# Reading a minibinder interface through its variants

The target was a ketosteroid isomerase-like protein from the Terrabacteria group.

Target sequence: MAATGPNLIEEFAKYFNSGDLDGLVSLYEGGAAFIPEPGTVLTDAAGLRAALQAFLDTKGTASIVSTTETVNGDLALTHSHWRIDIPGGGVLEHTSAEVTRRQADGTWRYVIDNPFGGAVLG

Starting minibinder sequence: SELERQLKDEFFNFANSLIPDLKAMTEEEKEAEFEAFLEETKNAPPEDLLMALIQFAIRLARRRAQ

The predicted pose of the binder on its target:
């Protein structure tokens, strides 16, 4: 289902859990900033796909523990407590910060996605 | 050792999914990357190793794409 609200994390989890890289990429604006680790910003399409593929290659199952959003016009700031459970027992778990923007067709896409950007929230 | 070889193989199998022509790396280059990963993570707690591997692989993919 197209992302008709400003918080994209459930759509992200759906595409992630189905292994759908193209679906994941579709959630981002061209030139969106993706932060795969503190201190690194990727703005190129190949970089974004490589980073998303790396997370998909864990074969993990994503779940969303909680999420918040603040909307101001055509921009929204969201935070999501996400978790990826890996076959074999590994776990990735963090709090994100994302900025999304309303598109001309009324859907929303990521402008900034920092899977680790919620660390200051505790 | 056999365990070290298995870890190296799994490391590069994971990295191969990220880099369109990782086969262009020589065996010497592959070993250097694995040693760099081991050095970077030598003090990392076990729960952090999976994330460190993902992040290392992303950096490797970006370096090789240029």
């Amino acid at each position: 289902m197209a992302a008709t609200g400003p918080n994209l994390i459930e759509e992200f989890a759906k595409y992630f859990n189905s292994g759908d890289l193209d679906g994941l990429v579709s959630l981002y604006e061209g030139g969106a900033a993706f932060i795969p680790e503190p201190g690194t910003v990727l703005t190129d399409a190949a970089g974004l796909r490589a980073a998303l593929q790396a997370f998909l290659d864990t074969k993990g199952t994503a779940s969303i523990v909680s999420t918040t959003e603040t909307v101001n016009g055509d921009l929204a700031l969201t935070h999501s407590h996400w978790r990826i459970d890996i076959p074999g027992g590994g776990v990735l778990e963090h709090t994100s910060a994302e900025v999304t923007r309303r598109q001309a067709d009324g859907t929303w896409r990521y402008v900034i996605d920092n899977p680790f950007g919620g660390a200051v929230l505790g | 050792s056999e365990l070290e070889r298995q870890l190296k193989d799994e490391f590069f199998n994971f990295a191969n999914s990220l880099i369109p022509d990782l086969k262009a790396m020589t065996e010497e280059e592959k070993e250097a990357e694995f040693e760099a990963f081991l050095e970077e993570t030598k003090n990392a707690p076990p729960e952090d190793l999976l994330m460190a591997l993902i992040q290392f692989a992303i950096r490797l993919a970006r370096r090789r794409a240029q």

All structures and rankings here came from computation, and none reflects a measured affinity.

## 1. Arginine 62 to asparagine

In the binder's fourth helix, Arg62 lay against target Leu42. Mutating it to asparagine left the ranking about the same, so the starting design remained the incumbent, the best so far. Asn62 still reached Leu42, suggesting that this contact did not require a long, charged side chain. Binder Ile54 lost its contact with target Ala54.

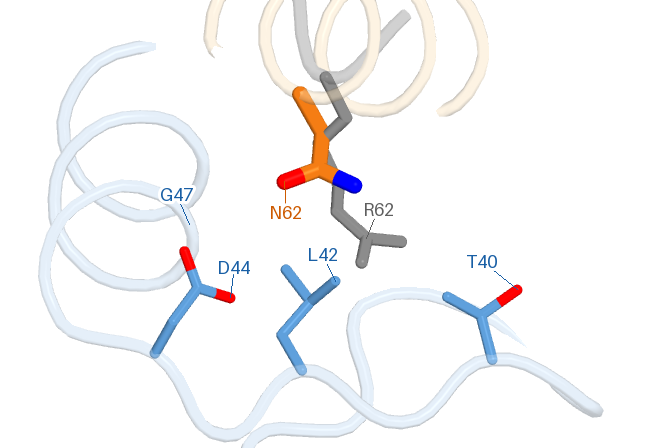
Arginine 62 (old side chain, gray) to asparagine (new, orange), with target Thr40, Leu42, Asp44 and Gly47 in blue. Throughout, dashed lines are the polar contacts of just the one model drawn; some don't hold up in repeat predictions, and the text doesn't count them.

## 2. Arginine 59 to methionine

Binder Arg59, in the same helix, rested against target Glu37 and formed a salt bridge with it. The methionine variant ranked worse and could not be placed reliably on the target. Methionine is long and flexible but uncharged, so loss of the salt bridge was the likely cause.

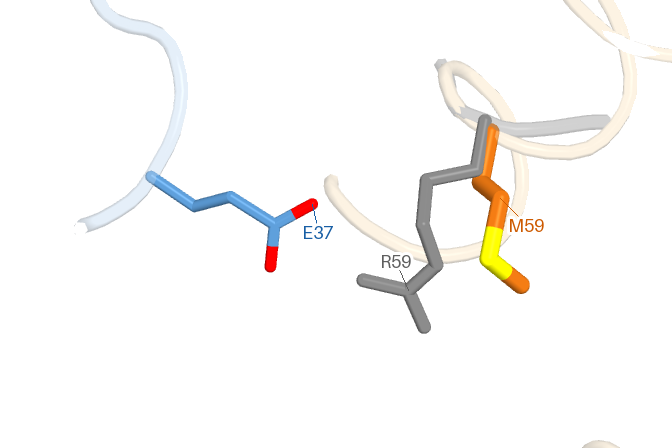
Arginine 59 to methionine, with the variant laid onto the earlier pose beside target Glu37.

## 3. Isoleucine 58 to phenylalanine

Phenylalanine replaced binder Ile58, which touched Ala51 and Ala54 on a target helix. The mutation was predicted to be damaging, and no dependable binding arrangement emerged. Alanines let a neighboring helix approach closely, perhaps leaving too little room for an aromatic ring.

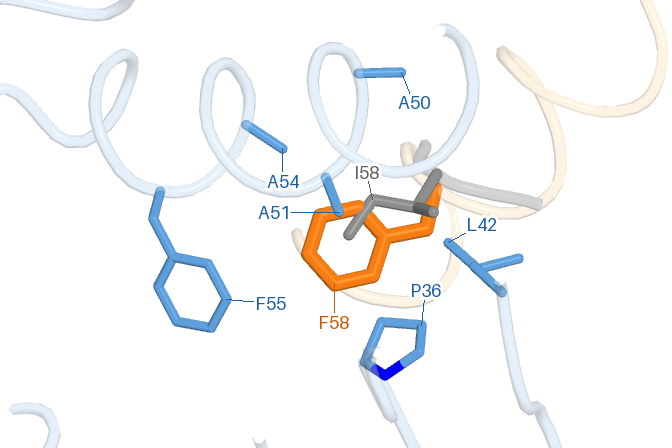
Isoleucine 58 to phenylalanine, near target Pro36, Ala51, Ala54 and Phe55.

## 4. Arginine 62 to leucine

Binder Arg62, beside target Leu42, was next changed to leucine. This was predicted to be tolerated, without displacing the incumbent. Leu62 kept the contact, its hydrocarbon side chain plausibly standing in for the nonpolar stem of arginine.

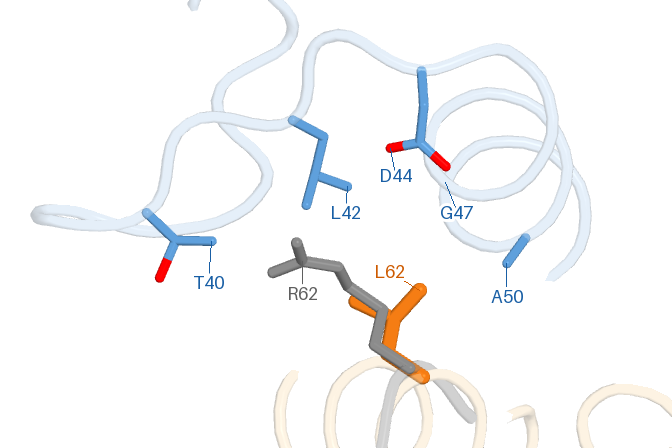
Arginine 62 to leucine, near target Thr40, Leu42 and Asp44.

## 5. Glutamine 55 to histidine

Gln55, in the binder's fourth helix, hydrogen-bonded to the backbone of Pro36 and leaned on Glu37, both in a target loop. With histidine, predicted binding was weaker, and the binder's placement was uncertain. Histidine can donate a hydrogen bond, but its ring may not have matched the reach and angle of the glutamine amide.

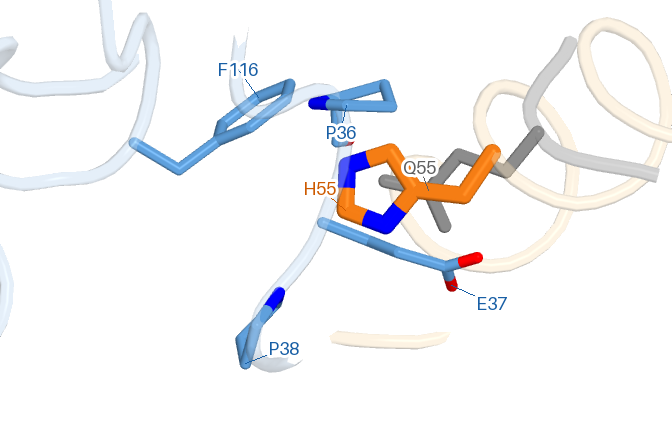
Glutamine 55 to histidine, with target Pro36, Glu37, Pro38 and Phe116.

## 6. Glutamine 55 to serine

Serine put a small hydroxyl in place of the binder amide that bonded to target Pro36. This variant ranked worse. Its contacts could not be assigned with confidence, but serine was probably too short to span the same gap.

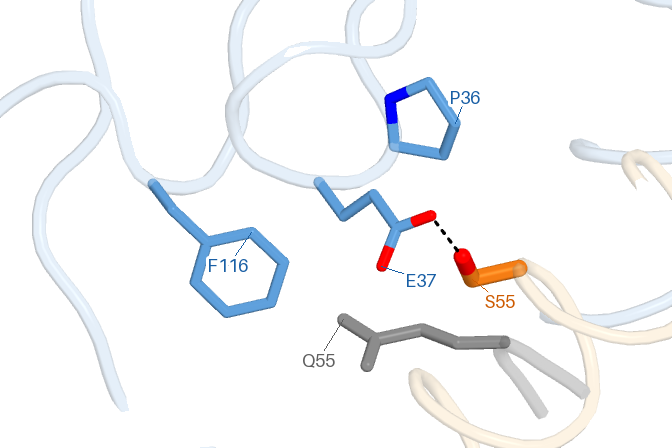
Glutamine 55 to serine, with target Pro36, Glu37 and Phe116.

## 7. Leucine 18 to methionine

Leu18, in a binder loop, contacted target Gln53 and Ala54. Methionine ranked about level with it, and the incumbent stayed. Met18 retained only the Ala54 contact, which suggested that touching Gln53 from this position contributed little.

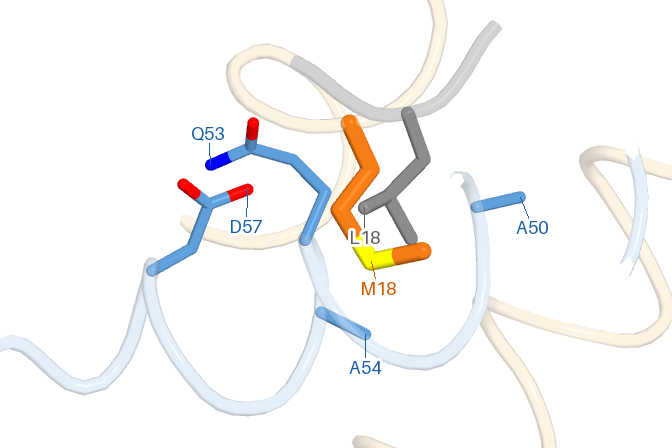
Leucine 18 to methionine, beside target Ala50, Gln53, Ala54 and Asp57.

## 8. Methionine 51 to histidine

Met51, in the binder's fourth helix, nestled among target Phe55, Leu92 and Phe116. Histidine here was computed to be unfavorable and gave no trustworthy model of the complex. A polar, rigid ring was probably a poor match for these hydrophobic neighbors.

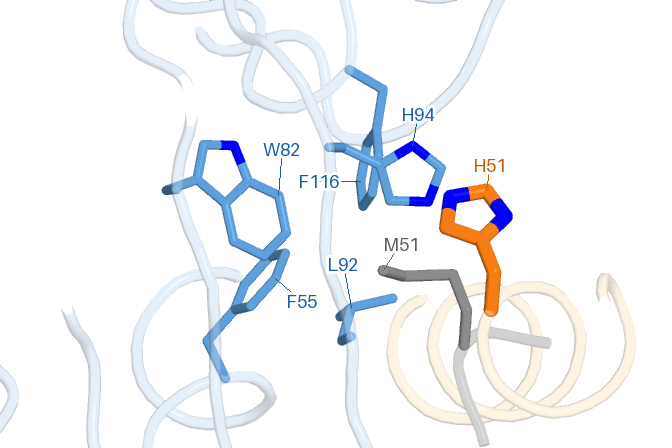
Methionine 51 to histidine, among target Phe55, Trp82, Leu92, His94 and Phe116.

## 9. Leucine 49 to valine

Binder Leu49, also in the fourth helix, made no consistent contact with the target. Changing it to valine weakened predicted binding and left the docking uncertain. Interface contacts did not explain this. Valine is shorter and less suited to helices, so it may have disturbed the binder's own fold.

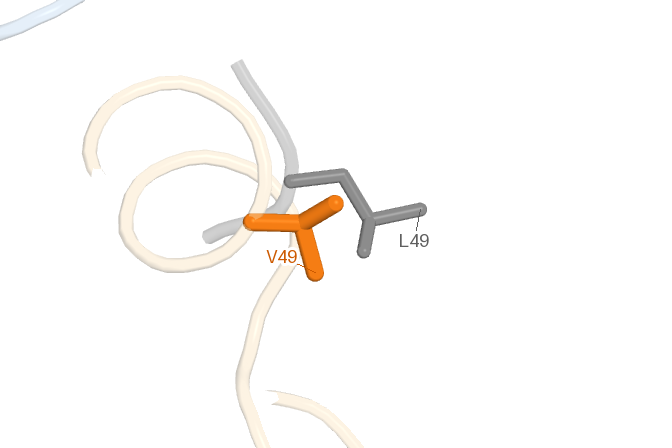
Leucine 49 to valine, with no target residue near enough to be drawn.

## 10. Methionine 51 to phenylalanine

Phenylalanine took the place of binder Met51, which touched target Phe55, Leu92 and Phe116. The variant ranked worse, with no well-defined placement. Hydrophobicity alone therefore seemed insufficient. Taken with the histidine result, this pointed to a site that accommodated a flexible chain more readily than a ring.

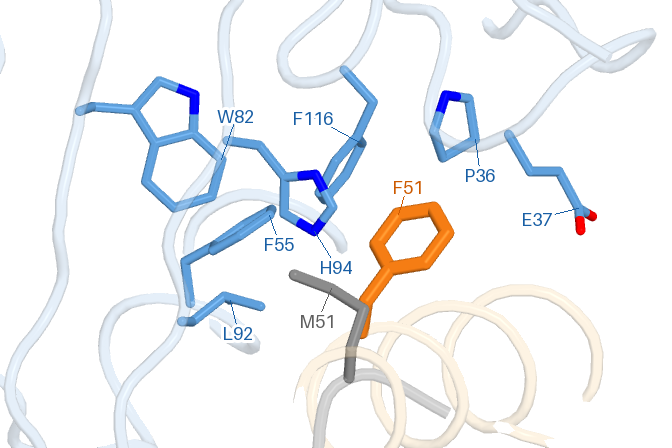
Methionine 51 to phenylalanine, among target Phe55, Trp82, Leu92, His94 and Phe116.

## 11. Glutamine 55 to tyrosine

Binder Gln55, the hydrogen-bond partner of target Pro36, became tyrosine. The mutation was predicted to be damaging, and the geometry of the complex was unresolved. Tyrosine carries its donor at the far end of a bulky ring, which may have overshot the backbone or crowded the loop.

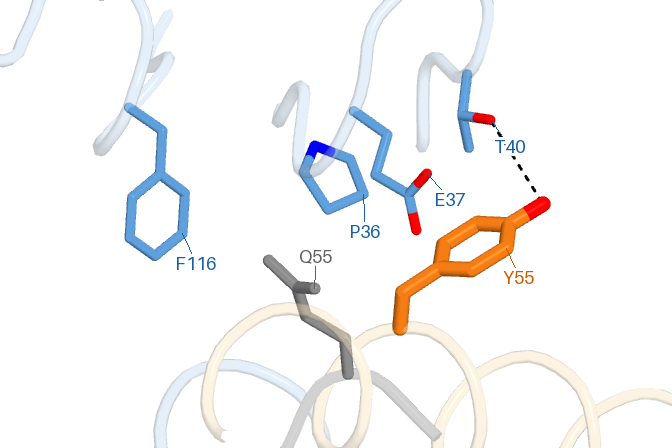
Glutamine 55 to tyrosine, with target Pro36, Glu37, Thr40 and Phe116.

## 12. Phenylalanine 14 to isoleucine

Phe14, in the binder's first helix, lay across target Ala54 and Asp57. The isoleucine variant ranked far better and became the incumbent.

Ile14 kept the Asp57 contact, and the adjoining binder loop engaged differently: Ser17 settled against target Asp57, Ile19 met target Gln53 and Ala54, and Leu18 left Ala54. The smaller hydrophobic side chain probably let this loop fit more closely along the target helix.

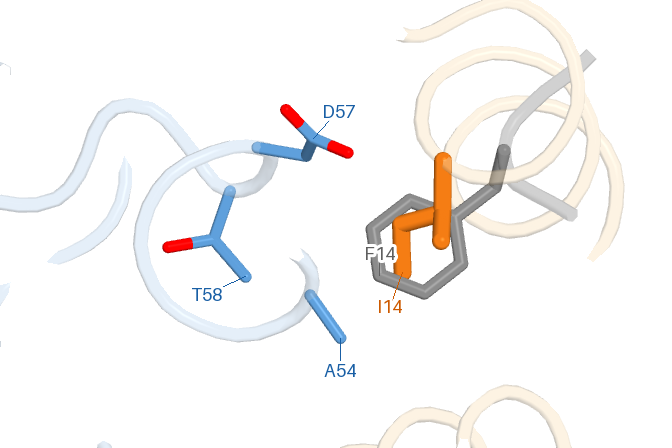
Phenylalanine 14 to isoleucine, beside target Ala54, Asp57 and Thr58.

## 13. Leucine 18 to glycine

In the new incumbent, binder Leu18 only grazed target Gln53 and Asp57. With glycine, predicted binding was far stronger, and the mutation was carried forward alongside Ile14.

The Gly18 backbone formed a hydrogen bond to target Asp57, while binder Ser17 lost its own bond to that residue. Glycine permits backbone angles that are strained for other residues, and may have let the loop turn toward the aspartate at little cost in packing.

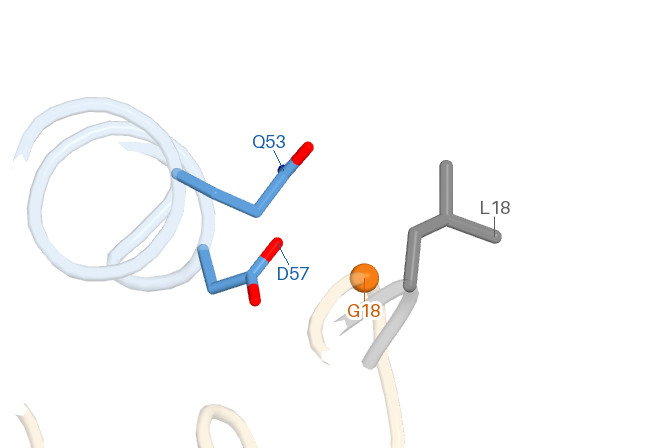
Leucine 18 to glycine, beside target Gln53 and Asp57.

## 14. Arginine 62 to phenylalanine

Binder Arg62, still against target Leu42, was mutated to phenylalanine. The variant ranked far worse than the incumbent. Phe62 kept the Leu42 contact, while binder Ile54 parted from target Ala54. That same loss had been harmless with asparagine, so the contacts did not explain the drop. The rigid ring may have fitted poorly, although the earlier mutations here were made in a different incumbent.

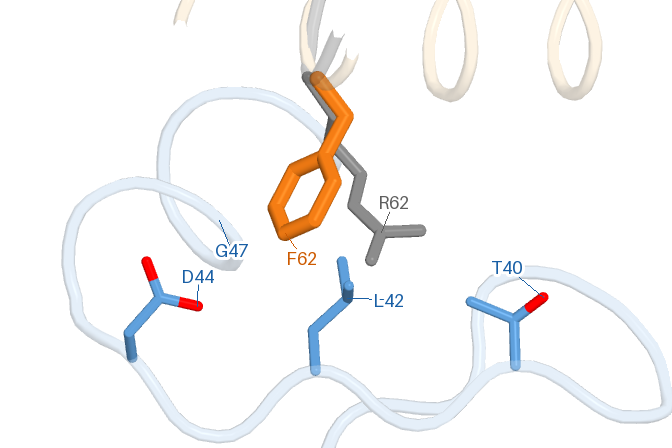
Arginine 62 to phenylalanine, near target Thr40, Leu42, Asp44 and Gly47.

## 15. Glutamine 55 to leucine

Leucine replaced binder Gln55, which still bonded to target Pro36 and touched Glu37. This was computed to be highly unfavorable, and the binder had no reliable position. Leucine is close to glutamine in size, but its side chain cannot hydrogen-bond. All the replacements here were consistent with a need for a precisely placed donor.

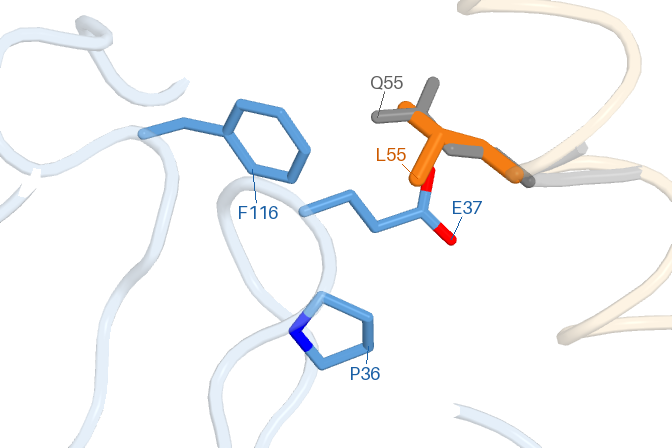
Glutamine 55 to leucine, with target Pro36, Glu37 and Phe116.

## 16. Isoleucine 14 to tryptophan

In the incumbent, binder Ile14 touched target Ala54 and Asp57. Tryptophan made predicted binding far weaker. Trp14 reached Asp57, but the binder loop lost the Ser17 packing and Gly18 hydrogen bond to that residue, along with the Ile19 contact to target Gln53. As inferred for phenylalanine, a large ring seemed to hold the loop away.

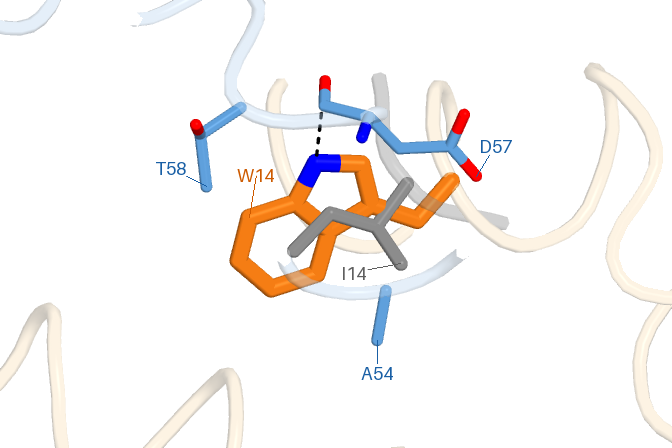
Isoleucine 14 to tryptophan, beside target Ala54, Asp57 and Thr58.

## 17. Glutamate 10 to threonine

Glu10, in the binder's first helix, rested on target Thr58. Threonine was predicted to be highly advantageous, and it joined Ile14 and Gly18 in the incumbent.

Thr10 still touched Thr58, and the gains appeared elsewhere. Binder Gln6 hydrogen-bonded to the backbone of target Gly90, while target Lys59 gained packing from binder Asn13 and a hydrogen bond from binder Ser17. Binder Met51 lost contact with target Phe55 and Leu92, as did binder Ile54 with target Ala54. A shorter side chain may have let the first helix settle closer, and removing a negative charge may have eased repulsion from target Asp57.

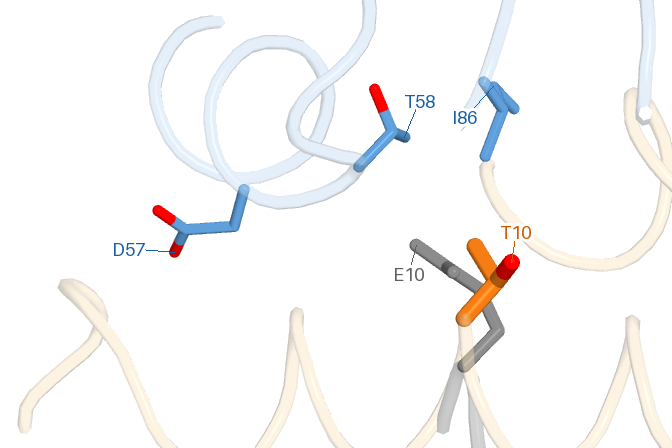
Glutamate 10 to threonine, near target Asp57, Thr58 and Ile86.

## 18. Isoleucine 14 to asparagine

Binder Ile14, against target Ala54 and Asp57, was exchanged for asparagine, a polar residue of similar size. The variant ranked far worse.

Asn14 only brushed target Asp57 and Lys59. Binder Gln6 lost its bond to target Gly90, and binder Asn13 left Lys59. Binder Ser17 traded packing for a hydrogen bond at Asp57, and binder Ile58 gained contact with target Ala54. Position 14 apparently needed nonpolar character as well as modest size to seat the helix.

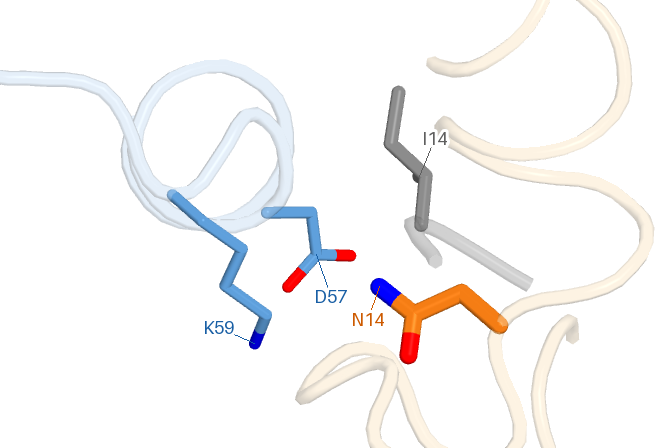
Isoleucine 14 to asparagine, with the old binder laid onto the new pose beside target Asp57 and Lys59.

## 19. Glutamine 6 to valine

Gln6, early in the binder's first helix, hydrogen-bonded to the backbone of target Pro87 and Gly90. Valine was computed to be roughly neutral, so the incumbent kept glutamine. Val6 made only glancing contact with target Ile86, Pro87, Gly88 and Gly90. The lost bonds probably added little, perhaps because water could satisfy the same groups.

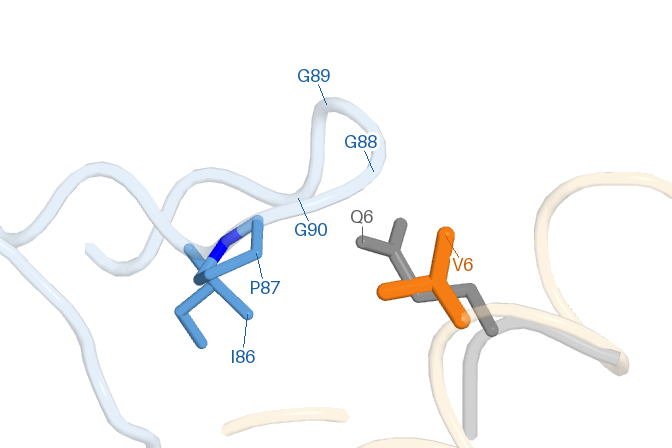
Glutamine 6 to valine, beside target Ile86, Pro87, Gly88, Gly89 and Gly90.

## The best design and what the predictions favored

The best design combined phenylalanine 14 to isoleucine, leucine 18 to glycine and glutamate 10 to threonine. It ranked far better than the start, and its interface was predicted with confidence.

Final sequence: SELERQLKDTFFNIANSGIPDLKAMTEEEKEAEFEAFLEETKNAPPEDLLMALIQFAIRLARRRAQ

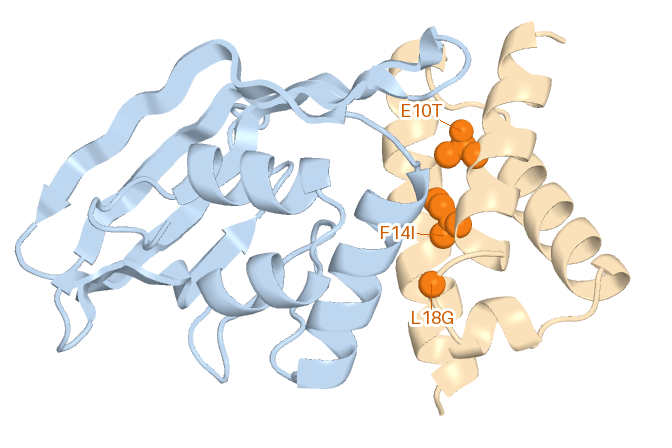
The final complex, with the target pale blue, the binder pale orange and the side chains that differ from the start as orange spheres.

On the binder's fourth helix, the predictions favored flexible Met51 against target His94 and Phe116, the Gln55 amide bonded to the backbone of target Pro36, and positive Arg59 paired with target Glu37. Aliphatic Ile58 suited the surface at target Pro36 and Ala51. Binder Leu50 and Ile54 added packing but were never varied, and Leu49 was preferred to valine despite lacking a steady target contact. Binder Arg62 formed a salt bridge with target Asp44 in the final model, although asparagine and leucine had been tolerated in the starting design.

Facing the target stretch from Gln53 to Lys59, the predictions favored compact binder residues: uncharged threonine at 10, nonpolar isoleucine at 14, and glycine at 18 with its backbone bonded to target Asp57. Binder Asn13, Ser17 and Ile19 supplied neighboring contacts, while the hydrogen bonds of Gln6 appeared dispensable. The changes to avoid, by these predictions, were aromatic rings at binder positions 14, 51, 55, 58 and 62, polar asparagine at 14, and loss of the amide at 55 or the charge at 59.